Engineer: The target is the DMAP1-binding domain of human N-acetylglucosamine-1-phosphotransferase subunit gamma.

Target sequence: VYPTLPEALQRQWDQVEQDLADELITPQGHEKLLRTLFEDAGYLKTPEENEPTQLEGGPDSLGFETLENCRKAHKELSKEIKRLKGLLTQHGIPYTRPTETSNL

Starting minibinder: SREYAKMMTLNTIRELRELLKQIMKIISSKRKIRIARRSMITLTRVYNLVEKDKMSLQEAVMDIKRILRLAIRLLQ

Predicted structure:
Amino acid sequence: VYPTLPEALQRQWDQVEQDLADELITPQGHEKLLRTLFEDAGYLKTPEENEPTQLEGGPDSLGFETLENCRKAHKELSKEIKRLKGLLTQHGIPYTRPTETSNL
Amino acid sequence: SREYAKMMTLNTIRELRELLKQIMKIISSKRKIRIARRSMITLTRVYNLVEKDKMSLQEAVMDIKRILRLAIRLLQ
Repeated sequence: VYPTLPEALQRQWDQVEQDLADELITPQGHEKLLRTLFEDAGYLKTPEENEPTQLEGGPDSLGFETLENCRKAHKELSKEIKRLKGLLTQHGIPYTRPTETSNL
Repeated sequence: SREYAKMMTLNTIRELRELLKQIMKIISSKRKIRIARRSMITLTRVYNLVEKDKMSLQEAVMDIKRILRLAIRLLQ
């Protein structure tokens, strides 16, 4: 008797479990990723996410209370991304440039 | 606008994925490379969910922030 789960799905499941164990994702993220994984593979029905819901005024698709809060969050992301880019430049430029300030 | 915010979120995901690819070229730890690769896979899934309006922008931003902090730690 063959196992009911495809081998590729089993590998992806194992990876998500490992991500949780490595603390790459929260328990909420873990649950969401597993749900998405099994929905994509056809083992779960998509919840009423695609149910024809009339457009309701409000932030449901946005999730933020206001566009201003959303803008602030993205501004903070941009700052952290710039920081990450700076770190990459340091690491991507070989550590070999002790400039004329050689006491570093 | 909400469409602008969605576009910003999608662009941020793409940018972070590219940065993770660069991180993988720098780090040598097999464990860190595995974590970076998995983070890229997660970002791709978040991207698809946001694009299809299956994940709110707030949820996506929280995942992005988590992965971004992780990416910084991979370089430390």

Analyst: Every structure and binding effect here is computed rather than measured.

Engineer: What does the binder swap T9->I do?

Analyst: It is predicted to weaken binding, so the starting sequence remains the working design. Threonine, in the binder's first helix, hydrogen-bonds to target H74, which an isoleucine side chain cannot do. However, the variant cannot be placed reliably on the target, so the cause is uncertain.

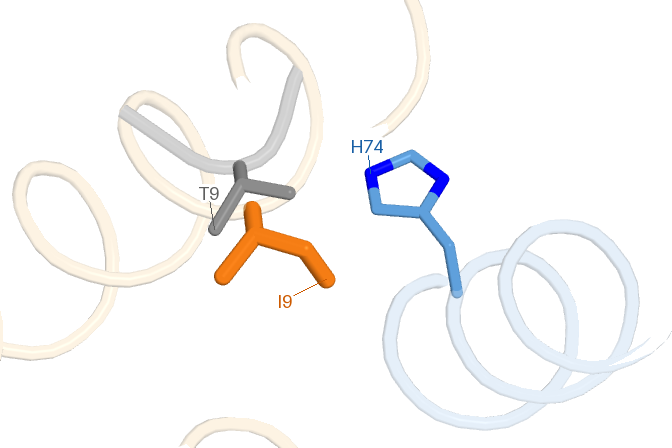
Binder swap T9->I beside target H74, with the old side chain gray, the new one orange and target residues blue. These views use one predicted model apiece and draw its polar contacts as dashes; the text counts only contacts that most of the models share.

Engineer: How about A5->L, T42->I, D63->E and I72->K together?

Analyst: They are predicted to strengthen binding, and all enter the working design. In the first helix, leucine 5 rests against target L67, C70 and R71, where alanine hardly reached. In the second, isoleucine 42 turns a glancing contact into packing against target D19, L24 and I25.

In the third helix, aspartate 63 had no steady partner, while the longer glutamate hydrogen-bonds to target T26 and the backbone of T26 and G29. Lysine 72 trades contact with target L84 and L87 for a salt bridge to E80. Better reach and charge pairing probably help, but no single swap can take the credit.

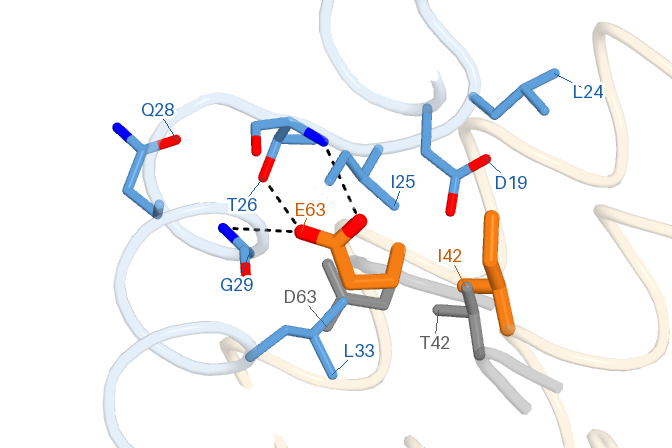
Binder swaps D63->E and T42->I near target D19, L24, I25, T26 and G29.

Engineer: What happens with L19->A and E63->R?

Analyst: This variant is predicted to bind more weakly and is dropped. In the first helix, alanine 19 keeps leucine's contact with target L84 but loses K85 and L88. Arginine 63 still bonds to the target's G29 backbone and reaches L33, but gives up T26. Either loss could be responsible.

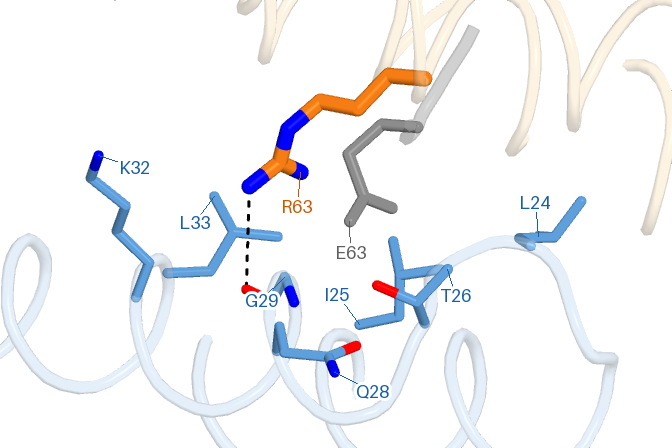
Binder swap E63->R with target T26, G29 and L33.

Engineer: And R45->K, in the second helix?

Analyst: That is predicted to be helpful, and it joins the working design. Both side chains are positive and lie against target L33, so the local contacts don't explain the gain. Elsewhere, binder I26 picks up target I93, while binder T12 leaves target L77.

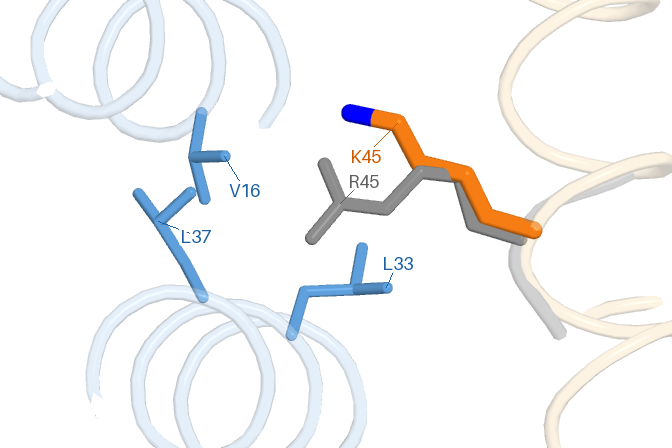
Binder swap R45->K among target V16, L33 and L37.

Engineer: What about I23->F, in the first helix?

Analyst: It is predicted to be harmless but no improvement, so isoleucine stays. Either residue touches target L84 and L88. The larger ring seems to fit this hydrophobic patch without finding a new partner.

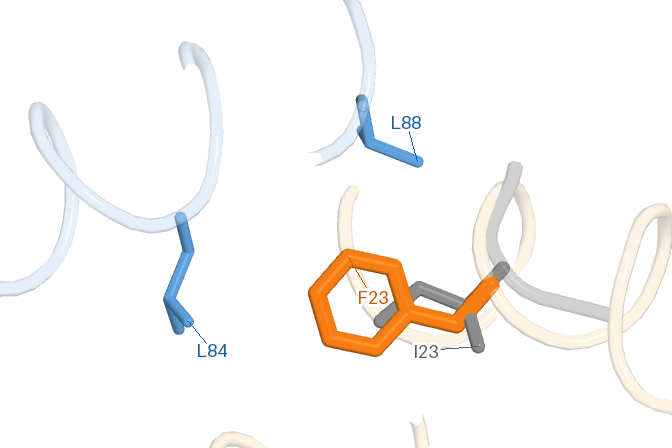
Binder swap I23->F beside target L84 and L88.

Engineer: How does I26->V fare, a turn further along?

Analyst: Valine is predicted to boost binding and is carried forward. It is a slightly smaller branched hydrophobe that meets the same target residues, H91 and I93, so the contacts offer no clear reason.

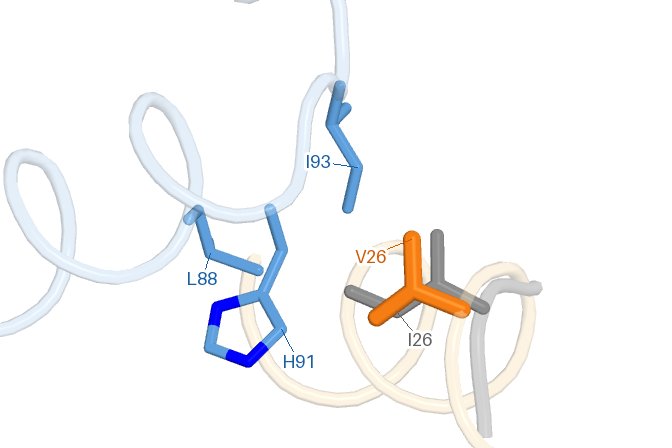
Binder swap I26->V near target L88, H91 and I93.

Engineer: What comes of combining I42->T, Q58->S, E63->R and L70->F?

Analyst: The set is predicted to be very harmful, and none of it is kept. No dependable bound structure emerges, so the new contacts are unknown. In the working design, binder I42, E63 and L70 together cover the target's L24 to T26 loop, while binder Q58 lies along target L62 to F64. Disturbing several partners of that loop at once may be the problem.

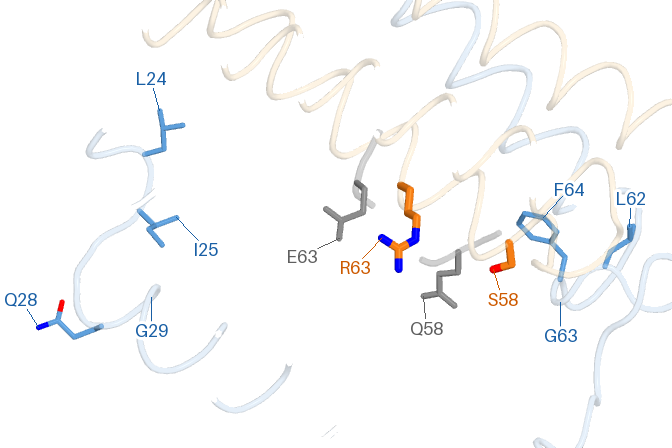
Binder swaps Q58->S and E63->R with target L24, I25, G29, L62 and F64.

Engineer: And M8->Q, Q58->L, E59->W and L68->I?

Analyst: Together they are predicted to diminish binding sharply, leaving the working design unchanged. Glutamine 8 only grazes target H74, where methionine sat against it. Leucine 58 shifts to target E65, N69 and C70, losing a backbone hydrogen bond to L62. Tryptophan 59 touches target Q28, P52 and Q54 but cannot keep glutamate's salt bridge to K32. Isoleucine 68 retains leucine's partners and adds target L77.

Binder R38 also loses its salt bridge to target D19. The new packing may not repay the lost polar pairings, though the swaps' effects can't be separated.

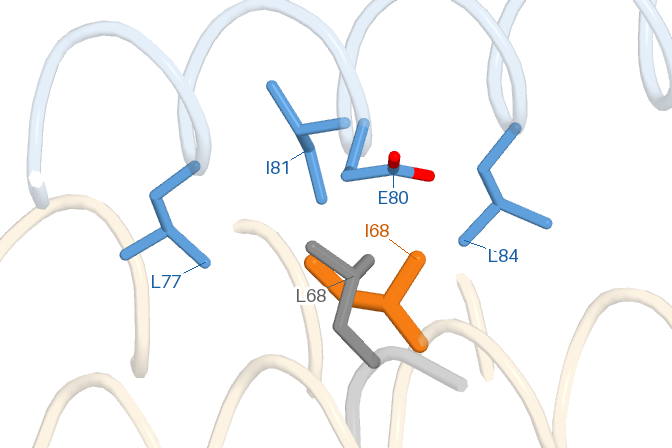
Binder swap L68->I among target L77, E80, I81 and L84.

Engineer: What do M62->N and L75->M do in the third helix?

Analyst: They are predicted to leave binding about the same and aren't adopted. Asparagine 62 loses methionine's contact with target Q28 and only brushes T26. Methionine 75 still touches target L88 and H91, without leucine's L87 contact or backbone hydrogen bond to H91. These positions appear fairly tolerant.

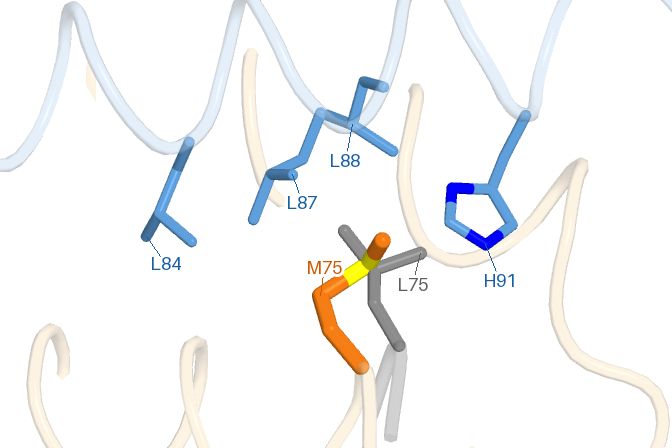
Binder swap L75->M near target L87, L88 and H91.

Engineer: What about E15->D, in the first helix?

Analyst: It is predicted to be harmful, so glutamate stays. Aspartate keeps the salt bridge to target K85 and adds a backbone hydrogen bond, but no longer nestles against target I81 and K85. With the charge unchanged, glutamate's extra length is probably what matters.

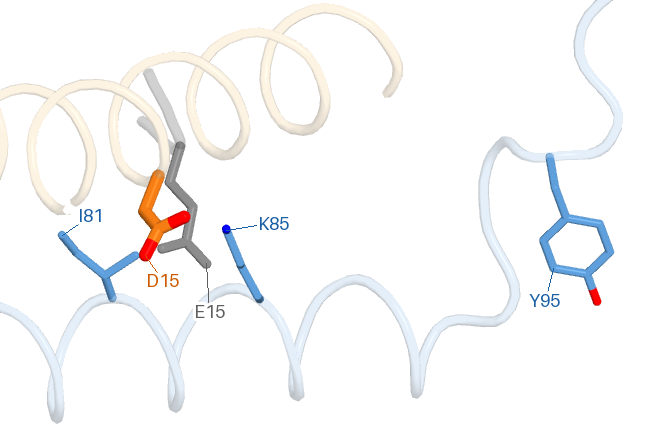
Binder swap E15->D beside target I81, K85 and Y95.

Engineer: How do V61->L and K72->M compare?

Analyst: The pair is predicted to be neutral and is left out. In the third helix, position 61 moves from target F64 and L77 to C70, A73 and H74. Methionine 72 forfeits the salt bridge to target E80, but removes a positive charge near target R83 and lies against E80, R83, L84 and L87. The gains and losses may cancel.

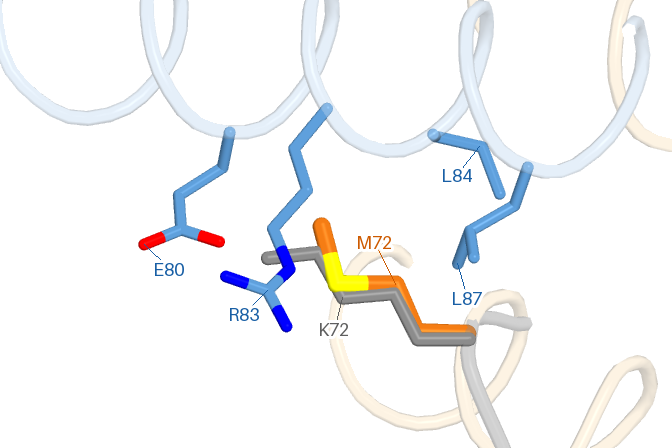
Binder swap K72->M among target E80, R83, L84 and L87.

Engineer: What if T9->I comes with I67->T?

Analyst: This variant is predicted to bind slightly more tightly and becomes the working design. Isoleucine 9 stays against target H74 without threonine's hydrogen bond, while binder T12 and M8 gain hydrogen bonds to that histidine, the latter through backbone. Position 67, in the third helix, scarcely reaches target L24 either way.

So the bond from binder T9 seems dispensable here. The contrast with T9->I alone could come from I67->T or from the swaps adopted in between.

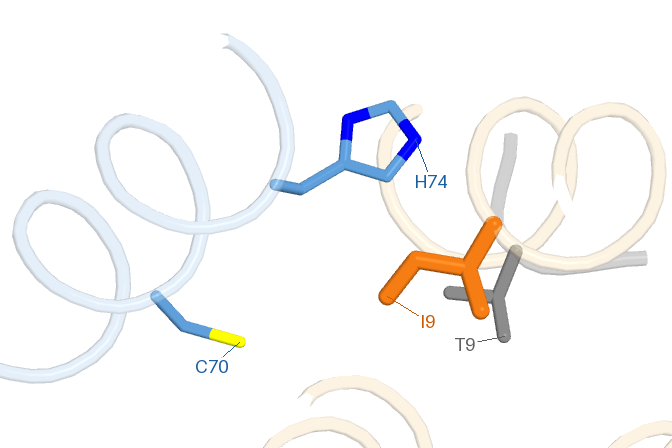
Binder swap T9->I with target C70 and H74.

Engineer: And changing back with V26->I?

Analyst: That is predicted to make little difference, so valine remains. Valine now touches target P94, whereas isoleucine meets target L88. Valine's earlier advantage apparently depends on the surrounding sequence.

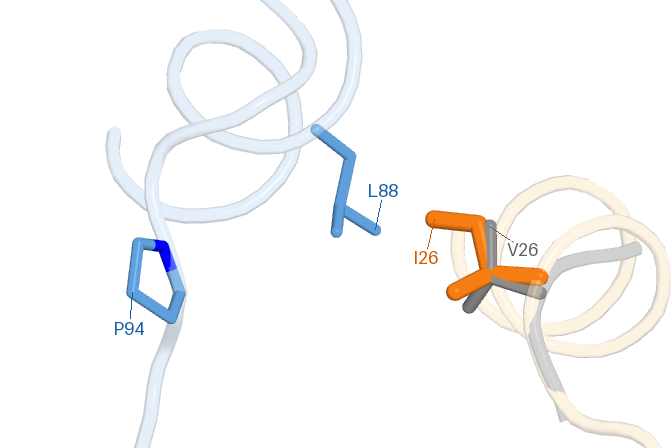
Binder swap V26->I near target L88 and P94.

Engineer: What does E18->Q do in the first helix?

Analyst: It is predicted to be harmless, with no gain, and isn't kept. Glutamate only skims target K85, while neutral glutamine hydrogen-bonds to it. Binder R38 meanwhile loses target Q15 and D19, which may offset the new bond.

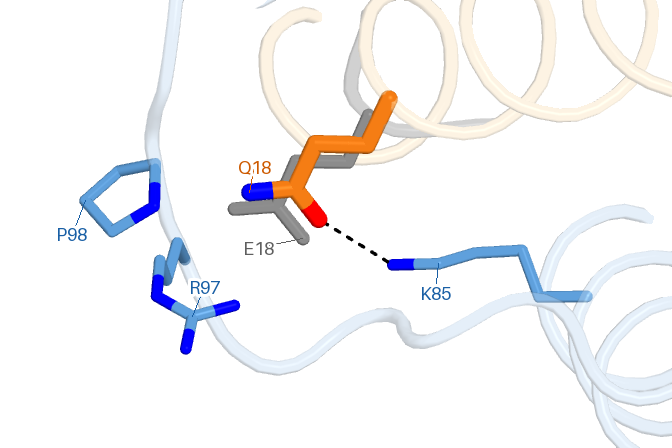
Binder swap E18->Q beside target K85, R97 and P98.

Engineer: How about R38->K, in the second helix?

Analyst: Lysine is predicted to weaken binding, so arginine stays. Arginine rests on target Q15 and forms a salt bridge with D19, whereas lysine turns to target D22 and L24. Arginine's longer reach and broader charged group may suit this site better.

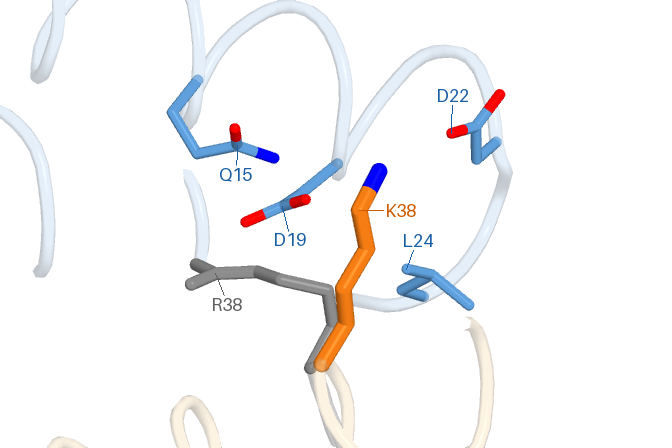
Binder swap R38->K with target Q15, D19, D22 and L24.

Engineer: Which design comes out best overall?

Analyst: The one carrying A5->L, T9->I, I26->V, T42->I, R45->K, D63->E, I67->T and I72->K. It is predicted to bind far more tightly than the start, and its interface is modelled with confidence.

Final sequence: SREYLKMMILNTIRELRELLKQIMKVISSKRKIRIARRSMIILTKVYNLVEKDKMSLQEAVMEIKRTLRLAKRLLQ

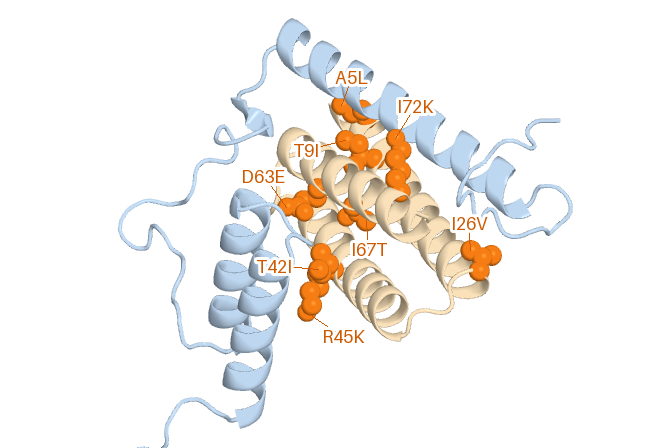
The whole final complex, with the target pale blue, the binder pale orange and side chains that differ from the start as orange spheres.

Engineer: So what does this target want from a binder?

Analyst: The predictions favor hydrophobic side chains along the target helix running through L67 to K85, supplied by binder L5, M8, I9, L16 and L19 on the first helix and V61, I64 and L68 on the third. At the target's E23 to T26 loop, they favor a mixture: nonpolar binder I42 and L70 for packing, with E63 and R66 for hydrogen bonds. Much of that support comes from grouped swaps or from contacts alone.

Single swaps favor glutamate over aspartate at binder position 15, arginine over lysine at 38, and lysine over arginine at 45, so matching charge is not enough. Binder E59 and K72 pair with target K32 and E80, although 72 seems to accept methionine too. Binder positions 23, 26 and 75 appear to allow some hydrophobic variety.

The predictions argue against shortening binder E15 or R38 and, less specifically, against combinations that trim binder L19, put arginine at 63, or replace binder M8, Q58, E59 and L68 together.